User: What chemical problem does this site on ribonuclease VapC, from the Terrabacteria group, pose for a 63-residue minibinder?

Target: MKFLDANVFLRYLTRDDPVKAEACFALLQDVKRGLEQVTTCEVILHEVLYVLTSRAQYGLSHAEAVGRLRPLLTLRGLKLPRKRVYLRALDLYASSPFLDFGDALAVAHMENLGIQEILSYDSDFDRVESVTRSEPALRGASRPSQDAQE

Starting binder: MPTEEEKKEMRKIVSTLKLKSDSEKARDYVKFMLESAAETNSLKEFLSYKKYLKKKFPDVEFN

The predicted pose of the binder on its target:
């Protein structure tokens, strides 16, 4: 079992370095065949998507980046715990230009756990159908009194 | 997530795909990606990616 860093995905997907791209392609063919087993994690996937979507870098839309990455995550030899959660996060990210991948991951984890309420100051979550956002209550600033409750 | 109708269409496109190029590596790369995308992508994502690959590898002819 080996761990894939973000640059292996990126060298393959972008082919900016042909020599490294060929080596990564050979590896990914072995992964598809189940001859090589690899894993990765959400931090690495976040980095890959950040680089692909950054306007200073490759400038892909969320949907374009996901369409390139998802096929690699589903290769036979890529073993990823809770893969269903990450695939759902990719779908959310692809359909939600207003979310970064970290937020899409949070929503996917909430759905997997059956949690609907998020405590957050980020109003972008108000646009996510599966969650309800609230903010932590202010303490000592303005207490609800009989007059305020009435 | 692709519907069964979308999967059937993508598999048909892949099964009839004929790639012509002087580069065996370029043909193998394009075929690998389209076969993999056909398993998991929506039809819209798949067709967008096919269009991108055609542009990225101008020496590979698609049927």
């Amino acid at each position: 079992m080996k761990f894939l860093d973000a640059n292996v995905f990126l060298r393959y997907l972008t082919r900016d370095d042909p020599v490294k791209a060929e080596a990564c392609f050979a590896l990914l063919q072995d992964v598809k065949r189940g001859l090589e087993q690899v894993t990765t994690c959400e931090v690495i996937l976040h980095e890959v998507l950040y680089v692909l979507t950054s306007r200073a870098q490759y400038g892909l839309s969320h949907a374009e980046a996901v369409g390139r990455l998802r096929p690699l995550l589903t290769l036979r030899g890529l073993k990823l715990p809770r893969k269903r959660v990450y695939l759902r996060a990719l779908d959310l990210y692809a359909s939600s230009p207003f979310l970064d991948f970290g937020d899409a991951l949070a929503v996917a984890h909430m759905e997997n756990l059956g949690i609907q309420e998020i405590l957050s100051y980020d109003s972008d979550f108000d646009r996510v159908e599966s969650v309800t956002r609230s903010e932590p209550a202010l303490r000592g600033a303005s207490r609800p009194s009989q007059d305020a409750q009435e | 997530m692709p519907t069964e109708e979308e999967k059937k269409e993508m598999r048909k496109i892949v099964s009839t795909l004929k790639l012509k190029s002087d580069s065996e590596k370029a043909r193998d790369y394009v075929k690998f990606m389209l076969e993999s995308a056909a398993e998991t992508n929506s039809l819209k994502e798949f067709l967008s990616y096919k269009k991108y690959l055609k542009k990225k590898f101008p020496d590979v002819e698609f049927n």

Advisor: The mostly helical site mixes aromatic and aliphatic side chains with charged ones, so a binder must cover greasy surface without stranding charges away from water. Every structure and effect described here is computed by comparing predicted interfaces; none is measured.

User: After the swap Lys56Phe, how well does this binder bind?

Advisor: Probably less well than before. Lys56, in binder helix 3, only grazes target Thr14, and the phenylalanine design cannot be placed reliably. That faint contact does not explain the loss.

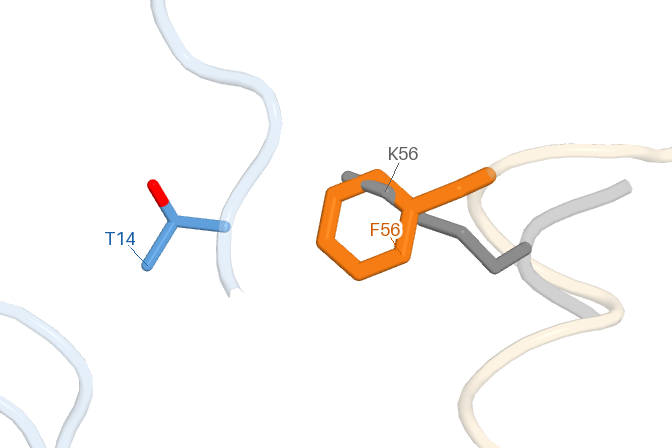
Lys56Phe is shown by target Thr14, with the old side chain gray, the new one orange and the target blue. Each close-up shows one of several predicted models, with close polar atoms joined by dashes; a bond that most other predictions lack is treated as absent in the text.

User: Does Tyr52Gln improve binding, or is it a liability?

Advisor: It's a predicted liability. Tyr52, in binder helix 3, rests against target Arg68, and with glutamine the docking is uncertain. A ring plausibly offers arginine a broad face that an amide cannot match.

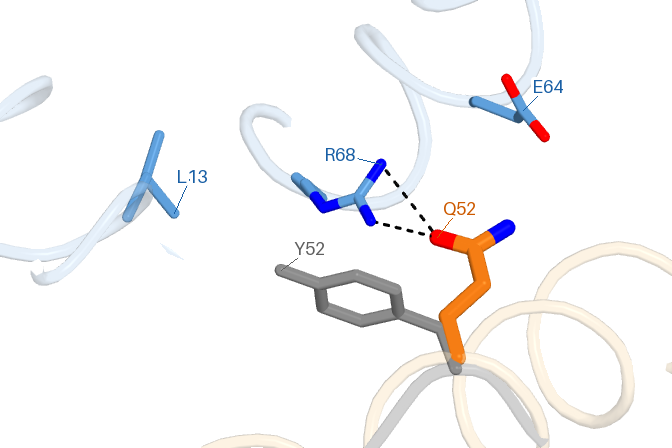
Tyr52Gln is shown with target Leu13, Glu64 and Arg68.

User: Would ordering Glu35Tyr give me a better binder than I have now?

Advisor: No, a far worse one is expected. Glu35, in binder helix 2, forms a salt bridge with target Lys32. The tyrosine design finds no convincing fit, perhaps through lost charge or added bulk.

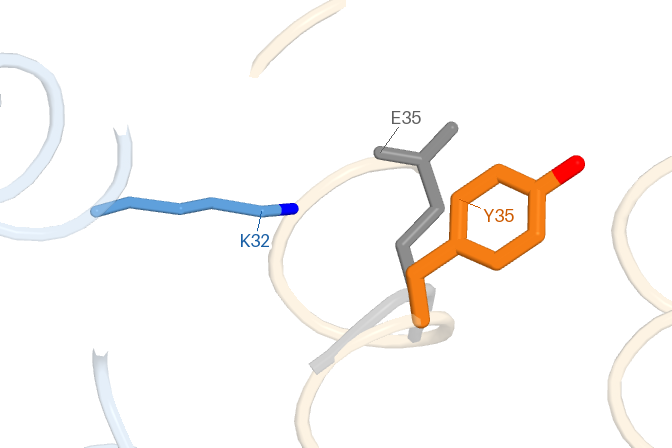
Glu35Tyr is shown with target Lys32.

User: Is Asn41Asp a gain-of-affinity swap?

Advisor: No, predicted affinity falls sharply. Asn41, in a binder loop, hydrogen-bonds to target Arg70 and the backbone of target Gly67. With aspartate, no dependable complex emerges. Its side chain cannot donate a hydrogen bond, which the backbone contact probably requires.

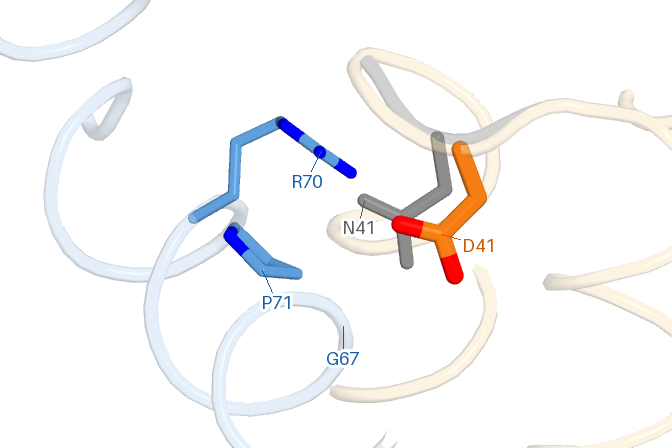
Asn41Asp is shown with target Gly67, Arg70 and Pro71.

User: If Phe32His were the only difference from the running best, would binding remain the same?

Advisor: No, it is predicted to decrease greatly. Phe32, in binder helix 2, nestles among target Tyr12, Phe25, Leu28, Gln29, Lys32 and Leu75. Histidine leaves the placement unresolved, likely because a smaller, polar ring suits this largely greasy patch poorly.

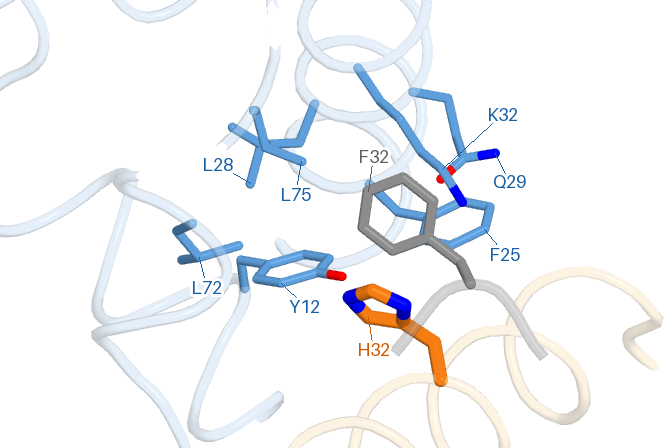
Phe32His is shown with target residues including Tyr12, Phe25 and Leu28.

User: Does binding survive Tyr29Met intact?

Advisor: Yes, and predicted binding improves greatly, making this design the running best. Tyr29, in binder helix 2, touches target Tyr12, Arg15 and Phe25 and hydrogen-bonds to that tyrosine's backbone. Methionine keeps just the packing against the two aromatics.

Elsewhere, binder Lys56 settles against target Thr14 and Arg15 and forms a salt bridge with Asp16, while binder Glu35 loses its bridge to target Lys32. The slimmer, flexible side chain may let the binder sit closer to the target loop.

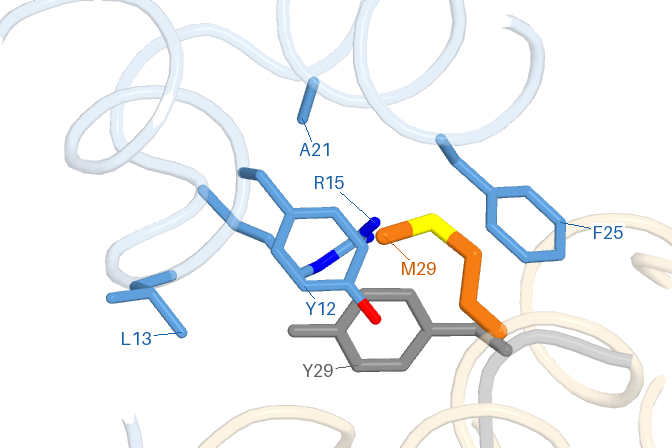
Tyr29Met is shown with target residues including Tyr12, Arg15 and Phe25.

User: With Met29 carried forward, how well does the binder bind after Phe32Val?

Advisor: Probably far less well. The binder gives up the ring lying against target Tyr12 and Phe25, and its position becomes doubtful. Valine is hydrophobic but presumably too short to span that patch.

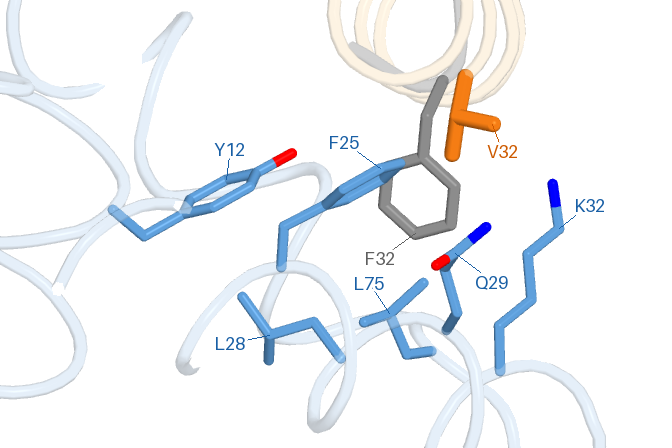
Phe32Val is shown with target residues including Tyr12, Phe25 and Leu75.

User: Does Phe32Leu help, or is it a liability?

Advisor: It's a severe predicted liability. Leucine reaches farther than valine, yet also yields no trustworthy arrangement on the target patch. Greasiness alone seems insufficient; phenylalanine's size and flatness probably matter too.

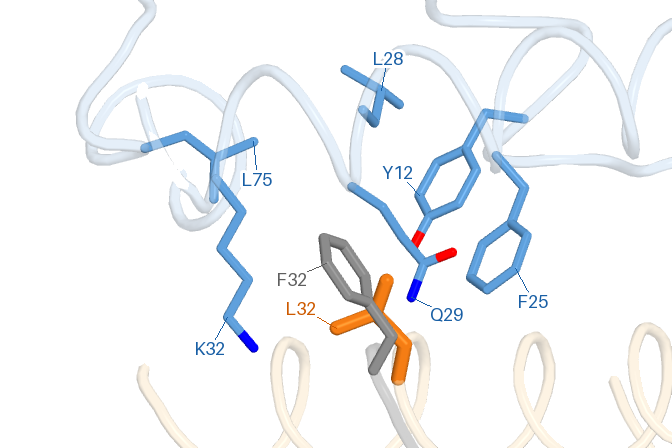
Phe32Leu is shown with target residues including Tyr12, Phe25 and Leu28.

User: Would ordering Glu39Leu give me a better binder?

Advisor: No, a much worse one is predicted. Glu39, in binder helix 2, merely brushes target Lys32, yet the leucine design has no clear docking. Losing attraction to that lysine may contribute, but the contact hardly explains so large an effect.

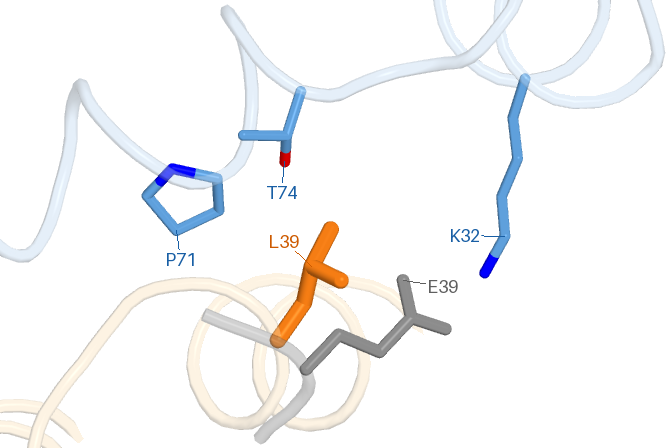
Glu39Leu is shown with target Lys32, Pro71 and Thr74.

User: Is Phe32His a gain-of-affinity swap now that the binder carries Met29?

Advisor: No, modelled affinity again drops steeply. Phenylalanine's packing around target Tyr12 and Phe25 gives way to an uncertain complex, so the neighbouring methionine does not appear to make a polar ring acceptable.

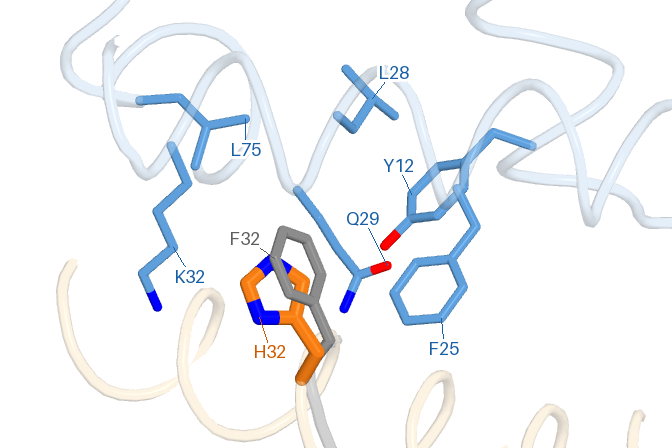
Phe32His is shown with target residues including Tyr12, Phe25 and Lys32.

User: If Tyr49Leu were the only difference from the running best, would binding remain the same?

Advisor: No, it is expected to decrease. Tyr49, in binder helix 3, lies against target Arg68, which leucine scarcely reaches. Binder Glu45 gains contact with target Gly67, while binder Lys56 leaves target Thr14. Poorer coverage of the arginine is the likely cost.

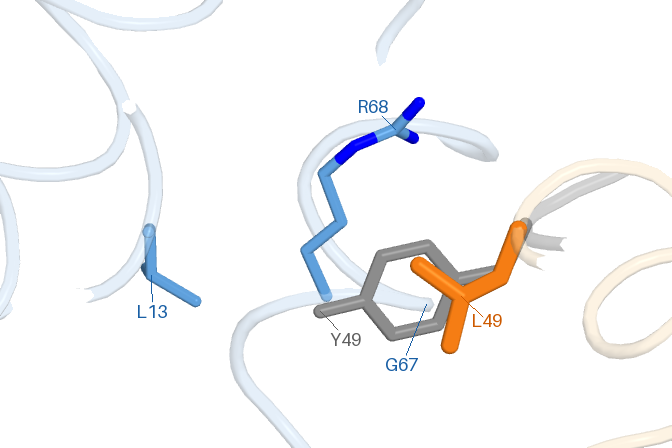
Tyr49Leu is shown with target Leu13, Gly67 and Arg68.

User: Does binding survive Met29Asp intact?

Advisor: No, it weakens greatly in the prediction. Binder Met29 contacts target Tyr12 and Phe25. Aspartate keeps only the latter and gains a salt bridge with target Arg15, but sits near the target's negatively charged Glu22. Repulsion and lost hydrophobic packing probably outweigh the new bridge.

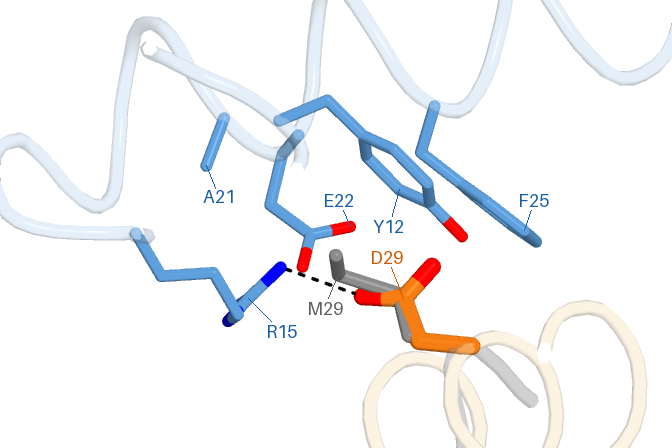
Met29Asp is shown with target residues including Arg15, Glu22 and Phe25.

User: After Glu45Tyr, how well does this binder bind?

Advisor: Probably less well than the running best. Glu45, in binder helix 3, forms a salt bridge with target Arg70. Tyrosine instead hydrogen-bonds to the target's Ser61 and touches its Ala63 and Glu64.

Other contacts shift. Binder Ser36 and Thr40 meet target Pro71, and Thr40 trades target Thr74 for a hydrogen bond to the backbone of target Gly67. Binder Phe32 loses target Leu28, and binder Asn41 loses its bond to target Arg70. The additions apparently cannot repay losses that include two links to that arginine.

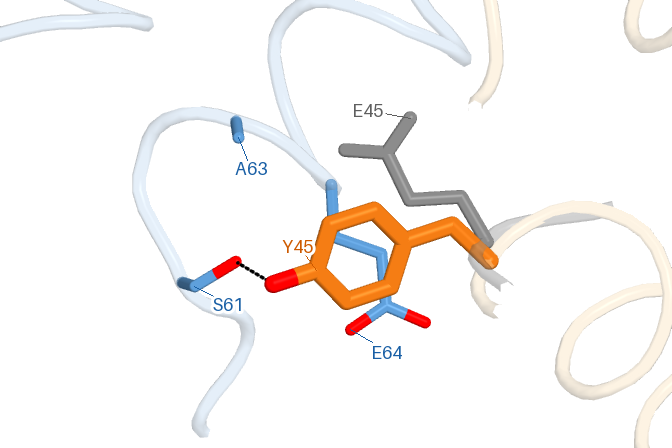
Glu45Tyr is shown with target Ser61, Ala63 and Glu64.

User: Does Glu39Phe improve binding, or is it a liability?

Advisor: It's a large predicted liability. Glutamate's glancing contact with target Lys32 is replaced by no credible binding mode. Since leucine fares similarly, this position may need charge or polarity.

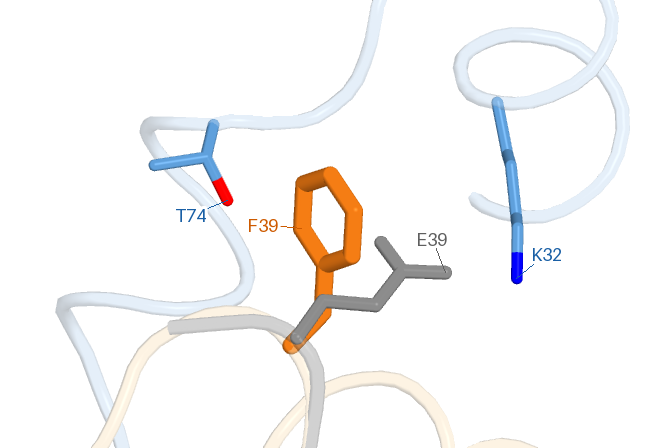
Glu39Phe is shown with target Lys32 and Thr74.

User: Would ordering Met33His give me a better binder?

Advisor: Yes, a far better one is predicted, and it becomes the running best. Met33, in binder helix 2, leans on target Tyr12. Histidine keeps that contact, adds a hydrogen bond to it and reaches target Leu13.

The backbone of binder Ser48 also bonds to target Arg68, and binder Tyr52 meets target Leu60. Binder Met29 and Lys56 lose their packing against target Tyr12 and Arg15, respectively. A ring that both packs and hydrogen-bonds plausibly suits this partly polar spot.

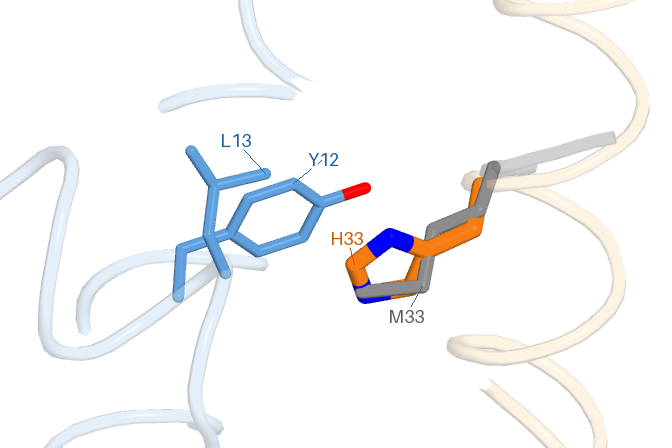
Met33His is shown with target Tyr12 and Leu13.

User: With His33 also carried forward, does binding survive Tyr49Gly intact?

Advisor: No, predicted binding weakens greatly. Glycine removes the ring covering target Arg68, leaving almost no contact, and may also loosen binder helix 3. Binder His33 loses its packing against target Tyr12 and Leu13. Binder Met29 shifts from target Glu22 to Tyr12 and Arg15, and binder Lys25 forms a salt bridge with that glutamate, apparently without making up the difference.

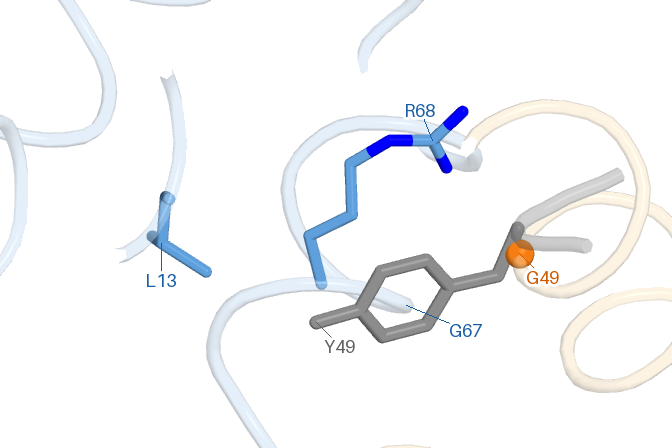
Tyr49Gly is shown with target Leu13, Gly67 and Arg68.

User: Which design is best overall?

Advisor: Tyr29Met/Met33His, which has a confidently modelled interface and is predicted to bind far better than the start.

Its sequence: MPTEEEKKEMRKIVSTLKLKSDSEKARDMVKFHLESAAETNSLKEFLSYKKYLKKKFPDVEFN

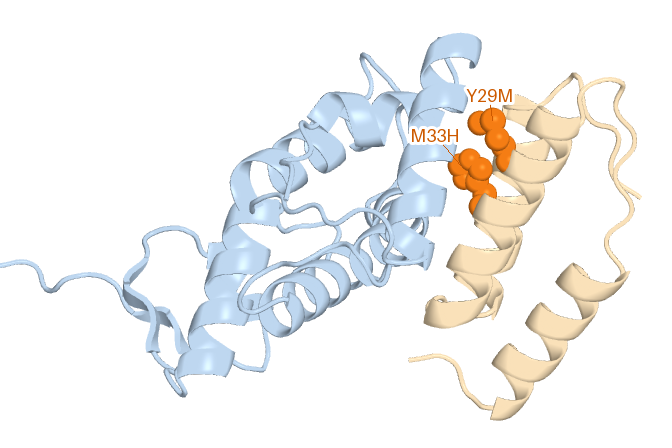
The whole final complex shows the target in pale blue and the binder in pale orange, with the Tyr29Met/Met33His side chains as orange spheres.

User: What does this target want from a binder?

Advisor: On binder helix 2, the predictions favor Phe32's large, nonpolar ring in the patch around target Tyr12 and Phe25. Beside it they favor flexible, hydrophobic Met29, and His33, which both packs and hydrogen-bonds. On binder helix 3, they favor aromatic Tyr49 and Tyr52 over target Arg68.

Around that core, they favor matched polar partners: binder Asn41 for the backbone of target Gly67, binder Glu45 for target Arg70, and binder Lys56 for target Asp16. Binder Glu39 also forms a salt bridge with target Lys32 in the final model.

They argue against shrinking the rings at binder positions 32, 49 and 52, putting aspartate at 29 or 41, and trading the charges at 35, 39, 45 or 56 for bulky, uncharged side chains.